Designing a minibinder against a Halosegnis metal-binding protein

The starting design was a 78-residue minibinder that laid its strands and second helix against the helices of a metal-binding protein from Halosegnis. All structures here are models, and every binding outcome is predicted from them rather than measured.

Target, possibly one domain of the protein: MRKQELLHVHALLAAVEQFCETTLDTEVDTETYERLRVRPNSIHASKRSHEDAVFALARALDESVTEPSASESVESTTELTAD

Starting binder: GIEYDAKIRIDGDGVKIYVKLKNPNPKDKSKPVIFYVTYIDGELELKAKDKDDNLKEYPKEAVKAFVKELIEYLEENR

In silico complex, binder last:
């Protein structure tokens, strides 16, 4: 993946995180992401740094939306099939 | 789990992610829901629609589906 494309993904995930907290009233644990000190506008940071930040943020979002606050006994690991 | 189809396009113009949830409500299996997430020119668009283009509110399901698909995409393209 090109760095420019990775920067777009990084910015998308940051926007989605803000959407989750402001619109969905969903708390997202961004501690791991924030410790990396890499933001979408860190255009001079390495591709590897942005990649690490992207994965940290994506995993934080995944955990926040899969938490079983409404149904604790229904835990479904990824049984999804991508075509 | 929910069965879905996904298409991801990432290029110099931005990110487009389309996720089709084939059966998101077990009681209404005839109505797939399409989520699309776009980030172009700094603008996030996050929508969910049924086959008749009616806006639906499945925001957590949308985020869950495209985040999981995006993680898989990134792992394949490392």

The binder's strands covered the target helix running from Glu5 to Phe19. Its second helix lay alongside, reaching target Leu24 at one end, crossing Ala58 and Asp62, and meeting Phe55 at the other. A script chose the mutations, and each variant was built on the running best and compared with it.

Val63Ile lengthened a second-helix residue that touched target Cys20 and Val65. Predicted binding with Val63Ile held about steady, so the start remained the running best. Isoleucine also reached target Val16 and Phe19, but the binder shifted and its Lys68 lost a salt bridge to target Asp62. Gains and losses may have cancelled.

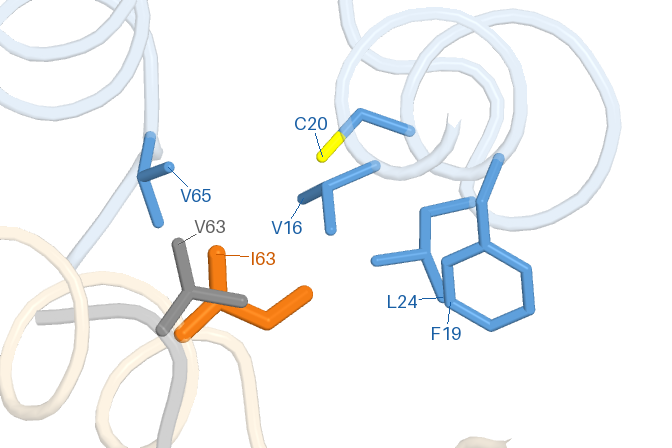
Val63Ile near target Val16, Phe19, Cys20 and Val65, with the old side chain gray, the new one orange and target residues blue. Here and below, any dashes link polar atoms that lie close in one sampled model; the text follows the consensus of the predictions, so the two can differ.

Asp11Arg came with Leu70Trp. Asp11, on the first strand, grazed target Glu5 and His8, while Leu70, on the second helix, rested on Val9 and Leu13. The change seemed to hurt predicted binding badly. Arginine stayed peripheral, and tryptophan added target Leu12, but binder Ile10 and Val15 lost target Val9. The large ring may have crowded its neighbors, though its effect was not isolated.

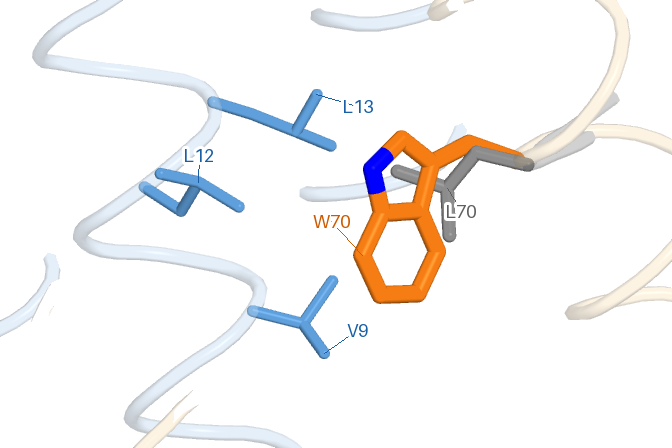
Leu70Trp with target Val9, Leu12 and Leu13.

Leu55Lys, Glu61Leu and Leu74Val were tried together. Of these helical residues, only Leu74 touched the target steadily, at Met1 and Phe55. Under the three mutations, predicted affinity moved upward, and the variant became the running best. Valine kept both partners, the other two positions still made no steady contact, and binder Lys64 gained a salt bridge and a hydrogen bond to target Asp62. That pairing might have helped, but no single mutation could be credited.

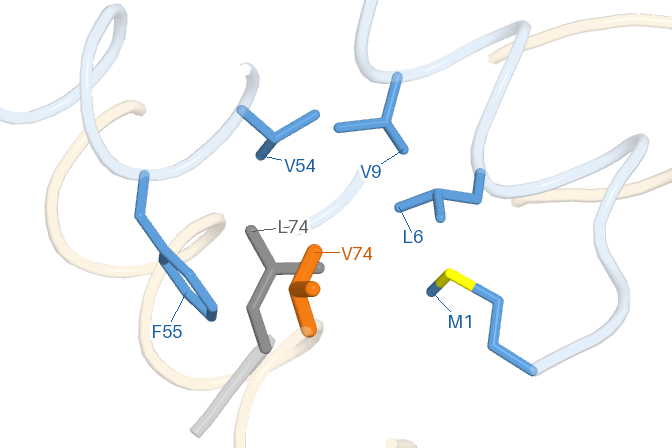
Leu74Val with target Met1, Leu6, Val9, Val54 and Phe55.

Ile10Ala and Leu44Phe altered two strands. Ile10 lay against target Glu5 and Val9, and Leu44 now covered Ala15, Val16 and Phe19. The pair was likely a large setback for binding. Alanine had no steady partner, phenylalanine added target Leu12, and the binder moved, breaking the backbone hydrogen bond from its Gly12 to target His8. Either lost packing or added bulk could have unseated the sheet.

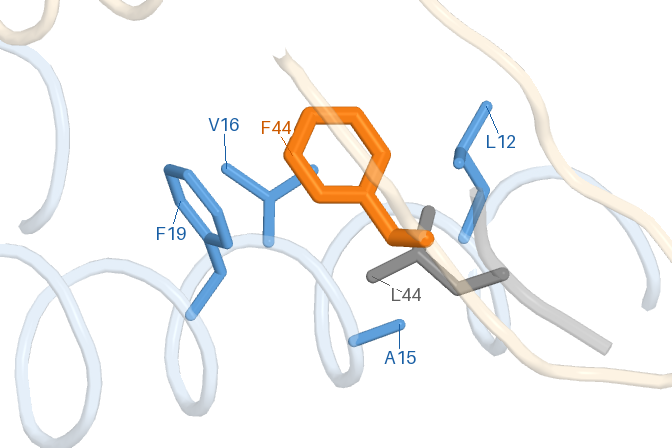
Leu44Phe with target Leu12, Ala15, Val16 and Phe19.

Leu44Gln alone changed that same fourth-strand leucine over target Ala15, Val16 and Phe19. Predicted binding with Leu44Gln worsened sharply. Glutamine kept only Ala15, and binder Phe35 took up Val16 and Phe19. This patch probably suited a polar amide poorly, since it offered no side chains to replace hydrogen bonds with water.

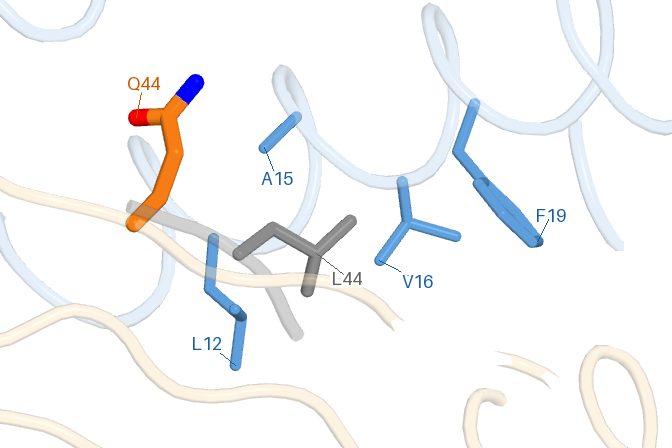
Leu44Gln with target Leu12, Ala15, Val16 and Phe19.

Tyr39Leu, Leu44Glu and Leu46Val came next. Tyr39, on the third strand, covered target Ala11, Leu12 and Ala15, while Leu44 sat on its hydrophobic patch and nearby Leu46 touched Phe19. The combination seemed to hurt greatly in the model. In a shifted pose, Leu39 met target His8 and Leu12, Val46 met Ala15 and Phe19, and Glu44 kept only Ala15. The glutamate's retreat resembled glutamine's, making it a plausible contributor.

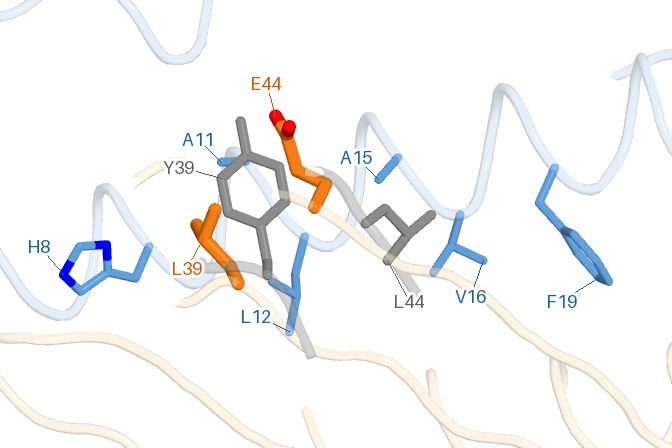
Tyr39Leu and Leu44Glu with target His8, Ala11, Leu12, Ala15, Val16 and Phe19.

Leu46Phe, Pro59Leu and Lys68Tyr replaced residues touching target Phe19, Leu24 and Asp62, respectively. Under this set, computed affinity fell steeply. Each kept its partner, and tyrosine hydrogen-bonded to Asp62, but the binder shifted and its Gly12 and Val15 lost target His8. Preserving local contacts apparently did not compensate for disturbing the sheet's seating.

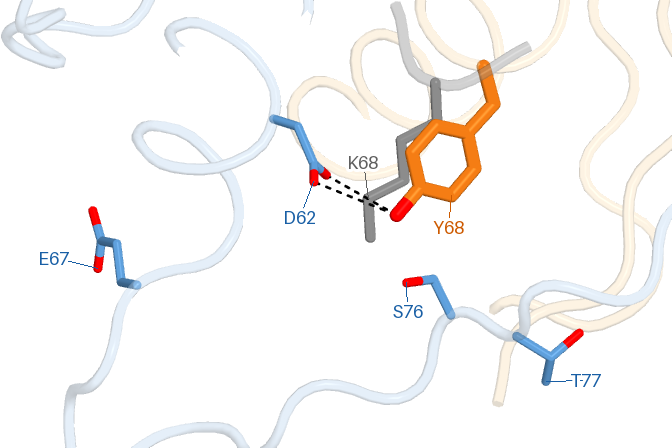
Lys68Tyr with target Asp62, Glu67, Ser76 and Thr77.

Gly1Gln, Leu44Arg and Lys60Arg formed another variant. Gly1 brushed target Glu67, Leu44 covered Ala15, Val16 and Phe19, and Lys60, early in the second helix, touched Leu24. These were likely a major setback for binding. Gln1 made no steady contact and Arg60 retained target Leu24, but Arg44 held only Ala15. A positive charge seemed no better suited to that patch than a negative one, although the other mutations may have contributed.

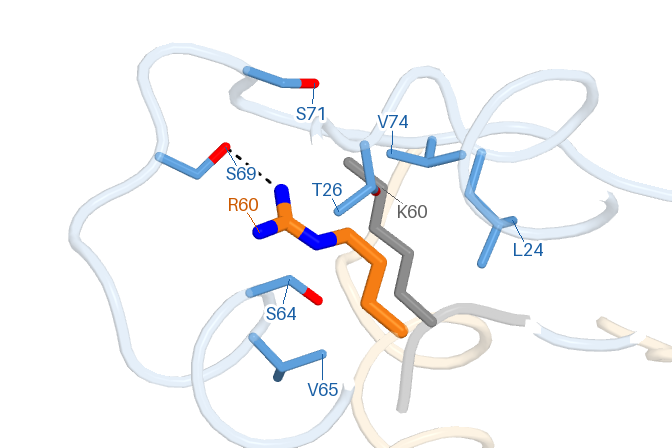
Lys60Arg near target Leu24, Thr26 and Val65, with the old binder laid onto the new pose.

Lys60Ile and Leu70Tyr changed the residues on target Leu24 and on Val9 and Leu13, respectively. Modeled binding with the pair became much worse. Both kept their partners, yet binder Pro59 lost target Leu24, and the Gly12 hydrogen bond to target His8 disappeared. As with tryptophan, an aromatic at 70 may have been too bulky, but again it came with another mutation.

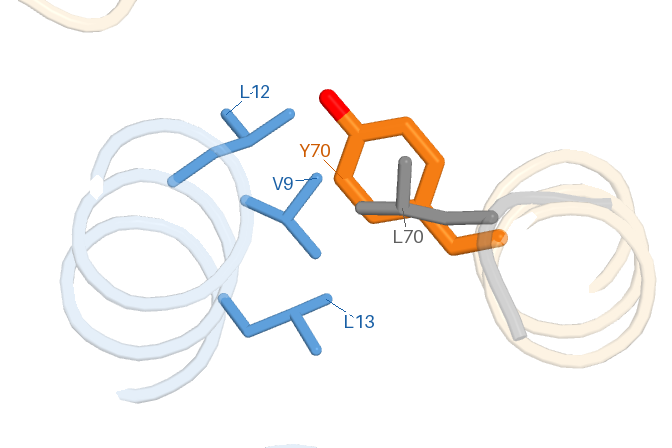
Leu70Tyr with target Val9, Leu12 and Leu13.

Lys64Arg altered a second-helix lysine that formed a salt bridge with target Asp62, hydrogen-bonded to the backbones of Asp62 and Val65, and leaned on Val65. The change seemed to do little to predicted binding and was not kept. Arginine lay against target Val65 and Thr66 without those polar bonds, suggesting that the exact bonds were dispensable, at least with a positive charge still present.

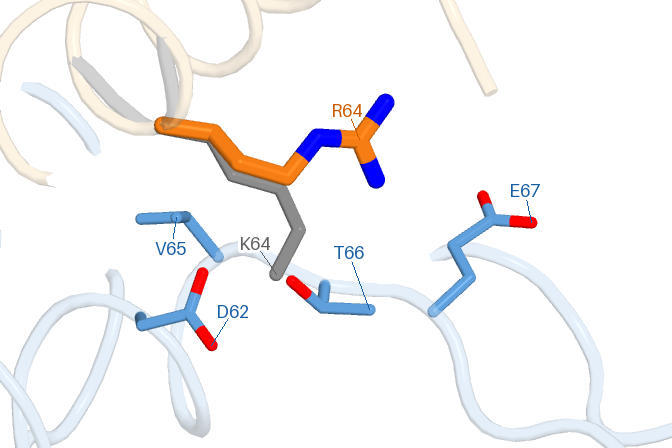
Lys64Arg with target Asp62, Val65, Thr66 and Glu67.

Leu46Glu and Lys60Arg replaced the residues on target Phe19 and Leu24. Under these mutations, expected affinity dropped a long way. Arginine gained hydrogen bonds to target Thr26 and the Leu24 backbone. Glutamate still touched Phe19, but binder Leu44 lost target Val16 and Phe19. A charge at 46 may have disrupted the neighboring hydrophobic packing.

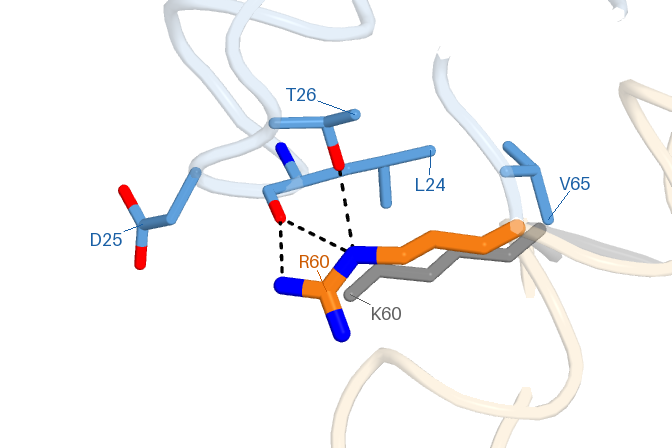
Lys60Arg with target Leu24, Asp25, Thr26 and Val65.

Leu46Arg and Lys60Gln revisited those positions over target Phe19 and Leu24. The pair was likely a setback for binding. Gln60 traded target Leu24 for Val65, and although Arg46 stayed on Phe19, binder Leu44 again lost it. This fit the idea that charge at 46 disturbed the patch, with the caveat that position 60 had changed both times.

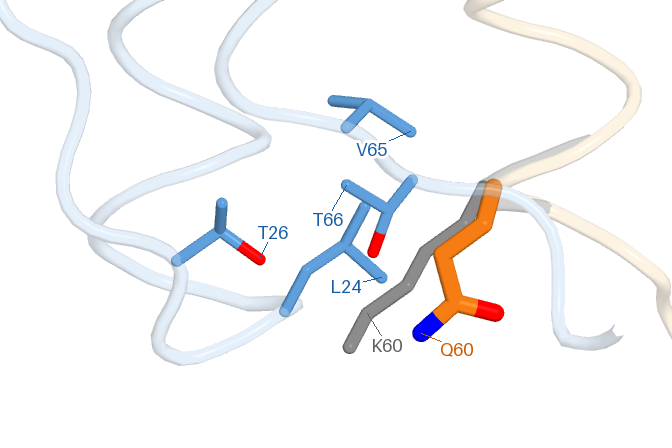
Lys60Gln with target Leu24, Thr26, Val65 and Thr66.

Leu70Ala shortened the leucine on target Val9 and Leu13. Predicted binding with Leu70Ala worsened. Alanine only grazed Val9 and no longer reached Leu13, probably leaving a gap. Taken with the aromatic variants, this suggested a site sized for a medium aliphatic side chain.

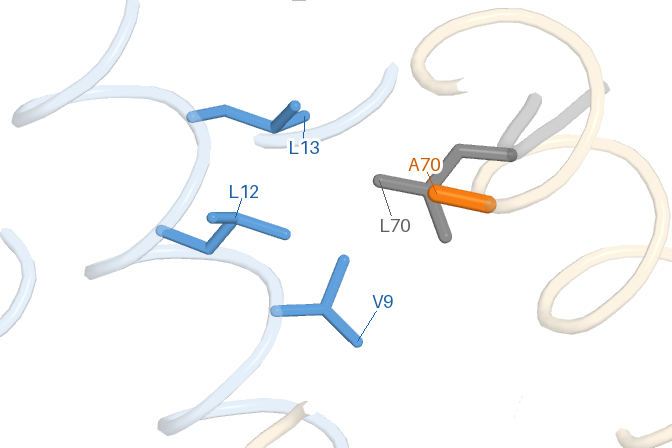
Leu70Ala with target Val9, Leu12 and Leu13.

Glu75Arg reversed a charge near the end of the second helix. The glutamate touched target Phe55, though its original salt bridge to target Arg59 was no longer evident. The change seemed to help predicted binding, and the variant became the running best. Arginine also lay on Phe55, while an unfavorable approach between binder Arg78 and target Arg48 disappeared. Relief of that repulsion could have helped, as could arginine's ability to interact with aromatic rings.

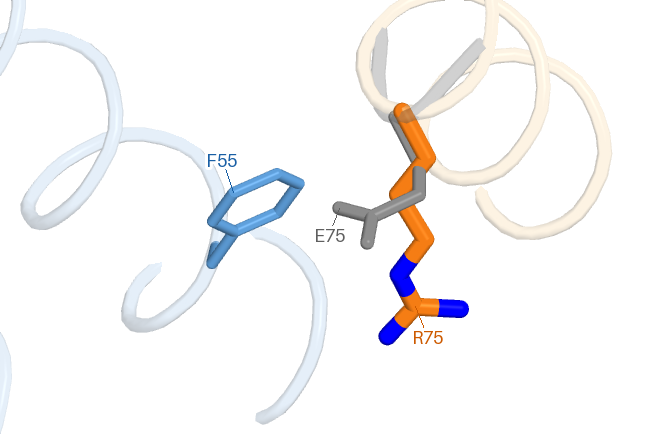
Glu75Arg with target Phe55.

Tyr39Ile removed the ring covering target Ala11, Leu12 and Ala15. Under Tyr39Ile, computed affinity moved far downward. Isoleucine kept Ala11 and Leu12 but missed Ala15, as leucine had earlier. Tyrosine's reach probably mattered over this shallow, alanine-lined surface.

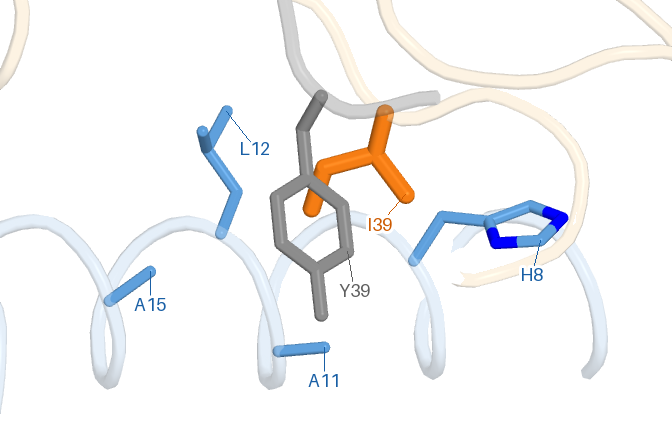
Tyr39Ile with target His8, Ala11, Leu12 and Ala15.

Gly12Ser, Asp13Gln and Arg78Lys were all loop mutations. The Gly12 backbone now hydrogen-bonded to target Gln4 and His8, Asp13 brushed His8, and Arg78 lay on Phe55. Together they were likely a severe setback for binding. Serine kept only the His8 bond, glutamine remained marginal, and lysine left Phe55 for a salt bridge with target Glu51. The turn may have needed glycine's backbone freedom, though this was not tested alone.

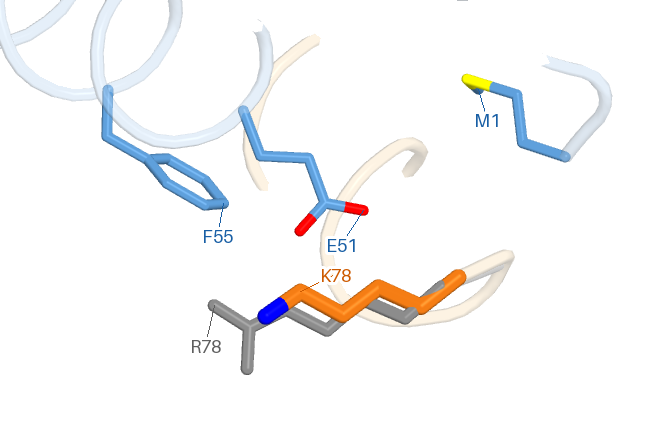
Arg78Lys with target Met1, Glu51 and Phe55.

Lys64Met removed the amine that bonded to target Asp62 and the Val65 backbone. Predicted binding with Lys64Met worsened greatly. Methionine touched target Val65 and Thr66, just as the tolerated arginine had. The contrast suggested that positive charge near this acidic stretch mattered more than any particular hydrogen bond.

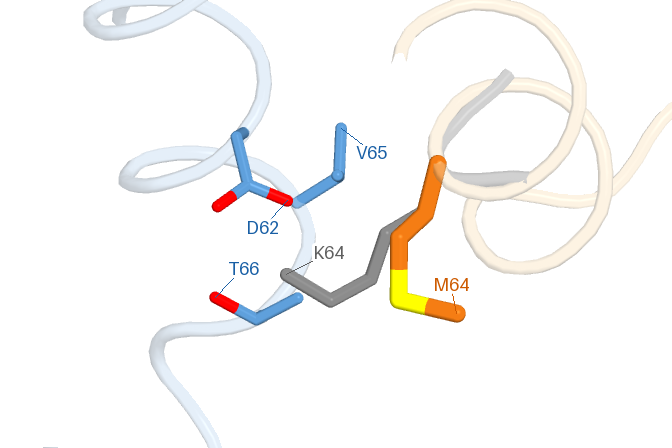
Lys64Met with target Asp62, Val65 and Thr66.

Val67Ile enlarged a second-helix residue sitting against target Ala58 and Leu61. The change seemed to hurt predicted binding. Its partners stayed the same, so the contacts offered no explanation, though a tight fit was possible.

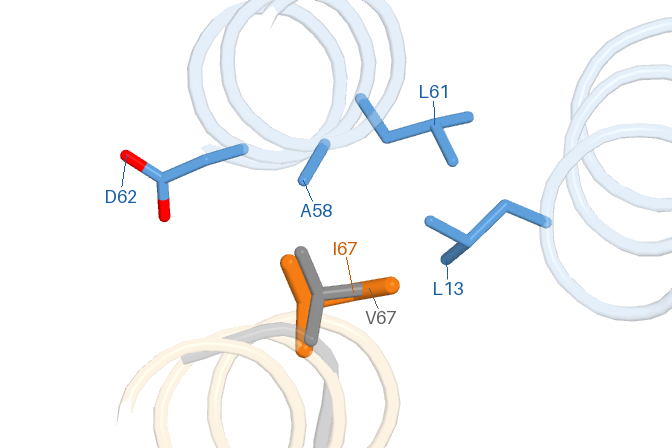
Val67Ile with target Leu13, Ala58, Leu61 and Asp62.

Ile10Val and Arg78Gln changed the strand residue on target Glu5 and Val9 and the terminal residue on Phe55. Under the pair, predicted affinity moved upward, and both were carried forward. Valine kept the contacts that alanine had lost, while glutamine left Phe55 and hydrogen-bonded to target Glu51. Lysine had also reached Glu51 in a much poorer variant, so that contact was no guarantee, and neither mutation could be credited alone.

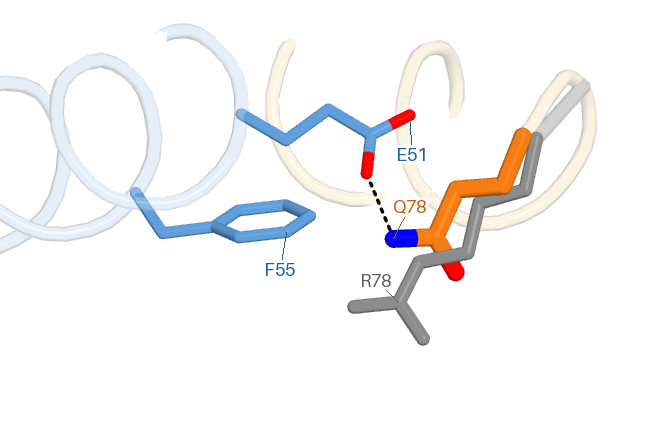
Arg78Gln with target Glu51 and Phe55, with the old binder laid onto the new pose.

That variant was the overall best, predicted to bind far better than the start and with a confidently modeled interface. It carried Ile10Val, Leu55Lys, Glu61Leu, Leu74Val, Glu75Arg and Arg78Gln.

Final binder: GIEYDAKIRVDGDGVKIYVKLKNPNPKDKSKPVIFYVTYIDGELELKAKDKDDNKKEYPKLAVKAFVKELIEYVRENQ

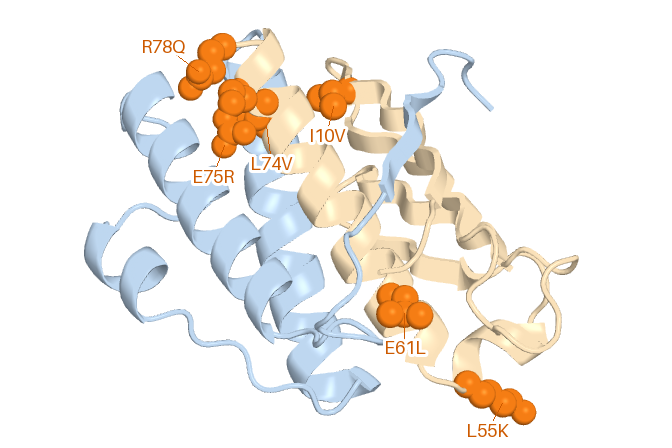
The final complex, with the target pale blue, the binder pale orange and side chains that differ from the start as orange spheres.

In this model the target's C-terminal stretch also paired with the binder's first strand, and binder Leu61 touched target Pro68. The value of those contacts was not tested separately.

Overall, the predictions favored close hydrophobic coverage of the target from Val9 to Phe19. On the binder, that meant tyrosine at 39, leucine at 44 and 70, and valine rather than isoleucine at 67. With evidence only from combined mutations, they also favored leucine at 46, a branched aliphatic residue at 10 and glycine at 12, whose backbone met target His8. Around that core, they favored a positive charge at 64 near target Asp62 and arginine at 75 against target Phe55. They argued against polar side chains at 44, shorter ones at 39 or 70 and, less certainly, charges at 46 or aromatic rings at 44 and 70.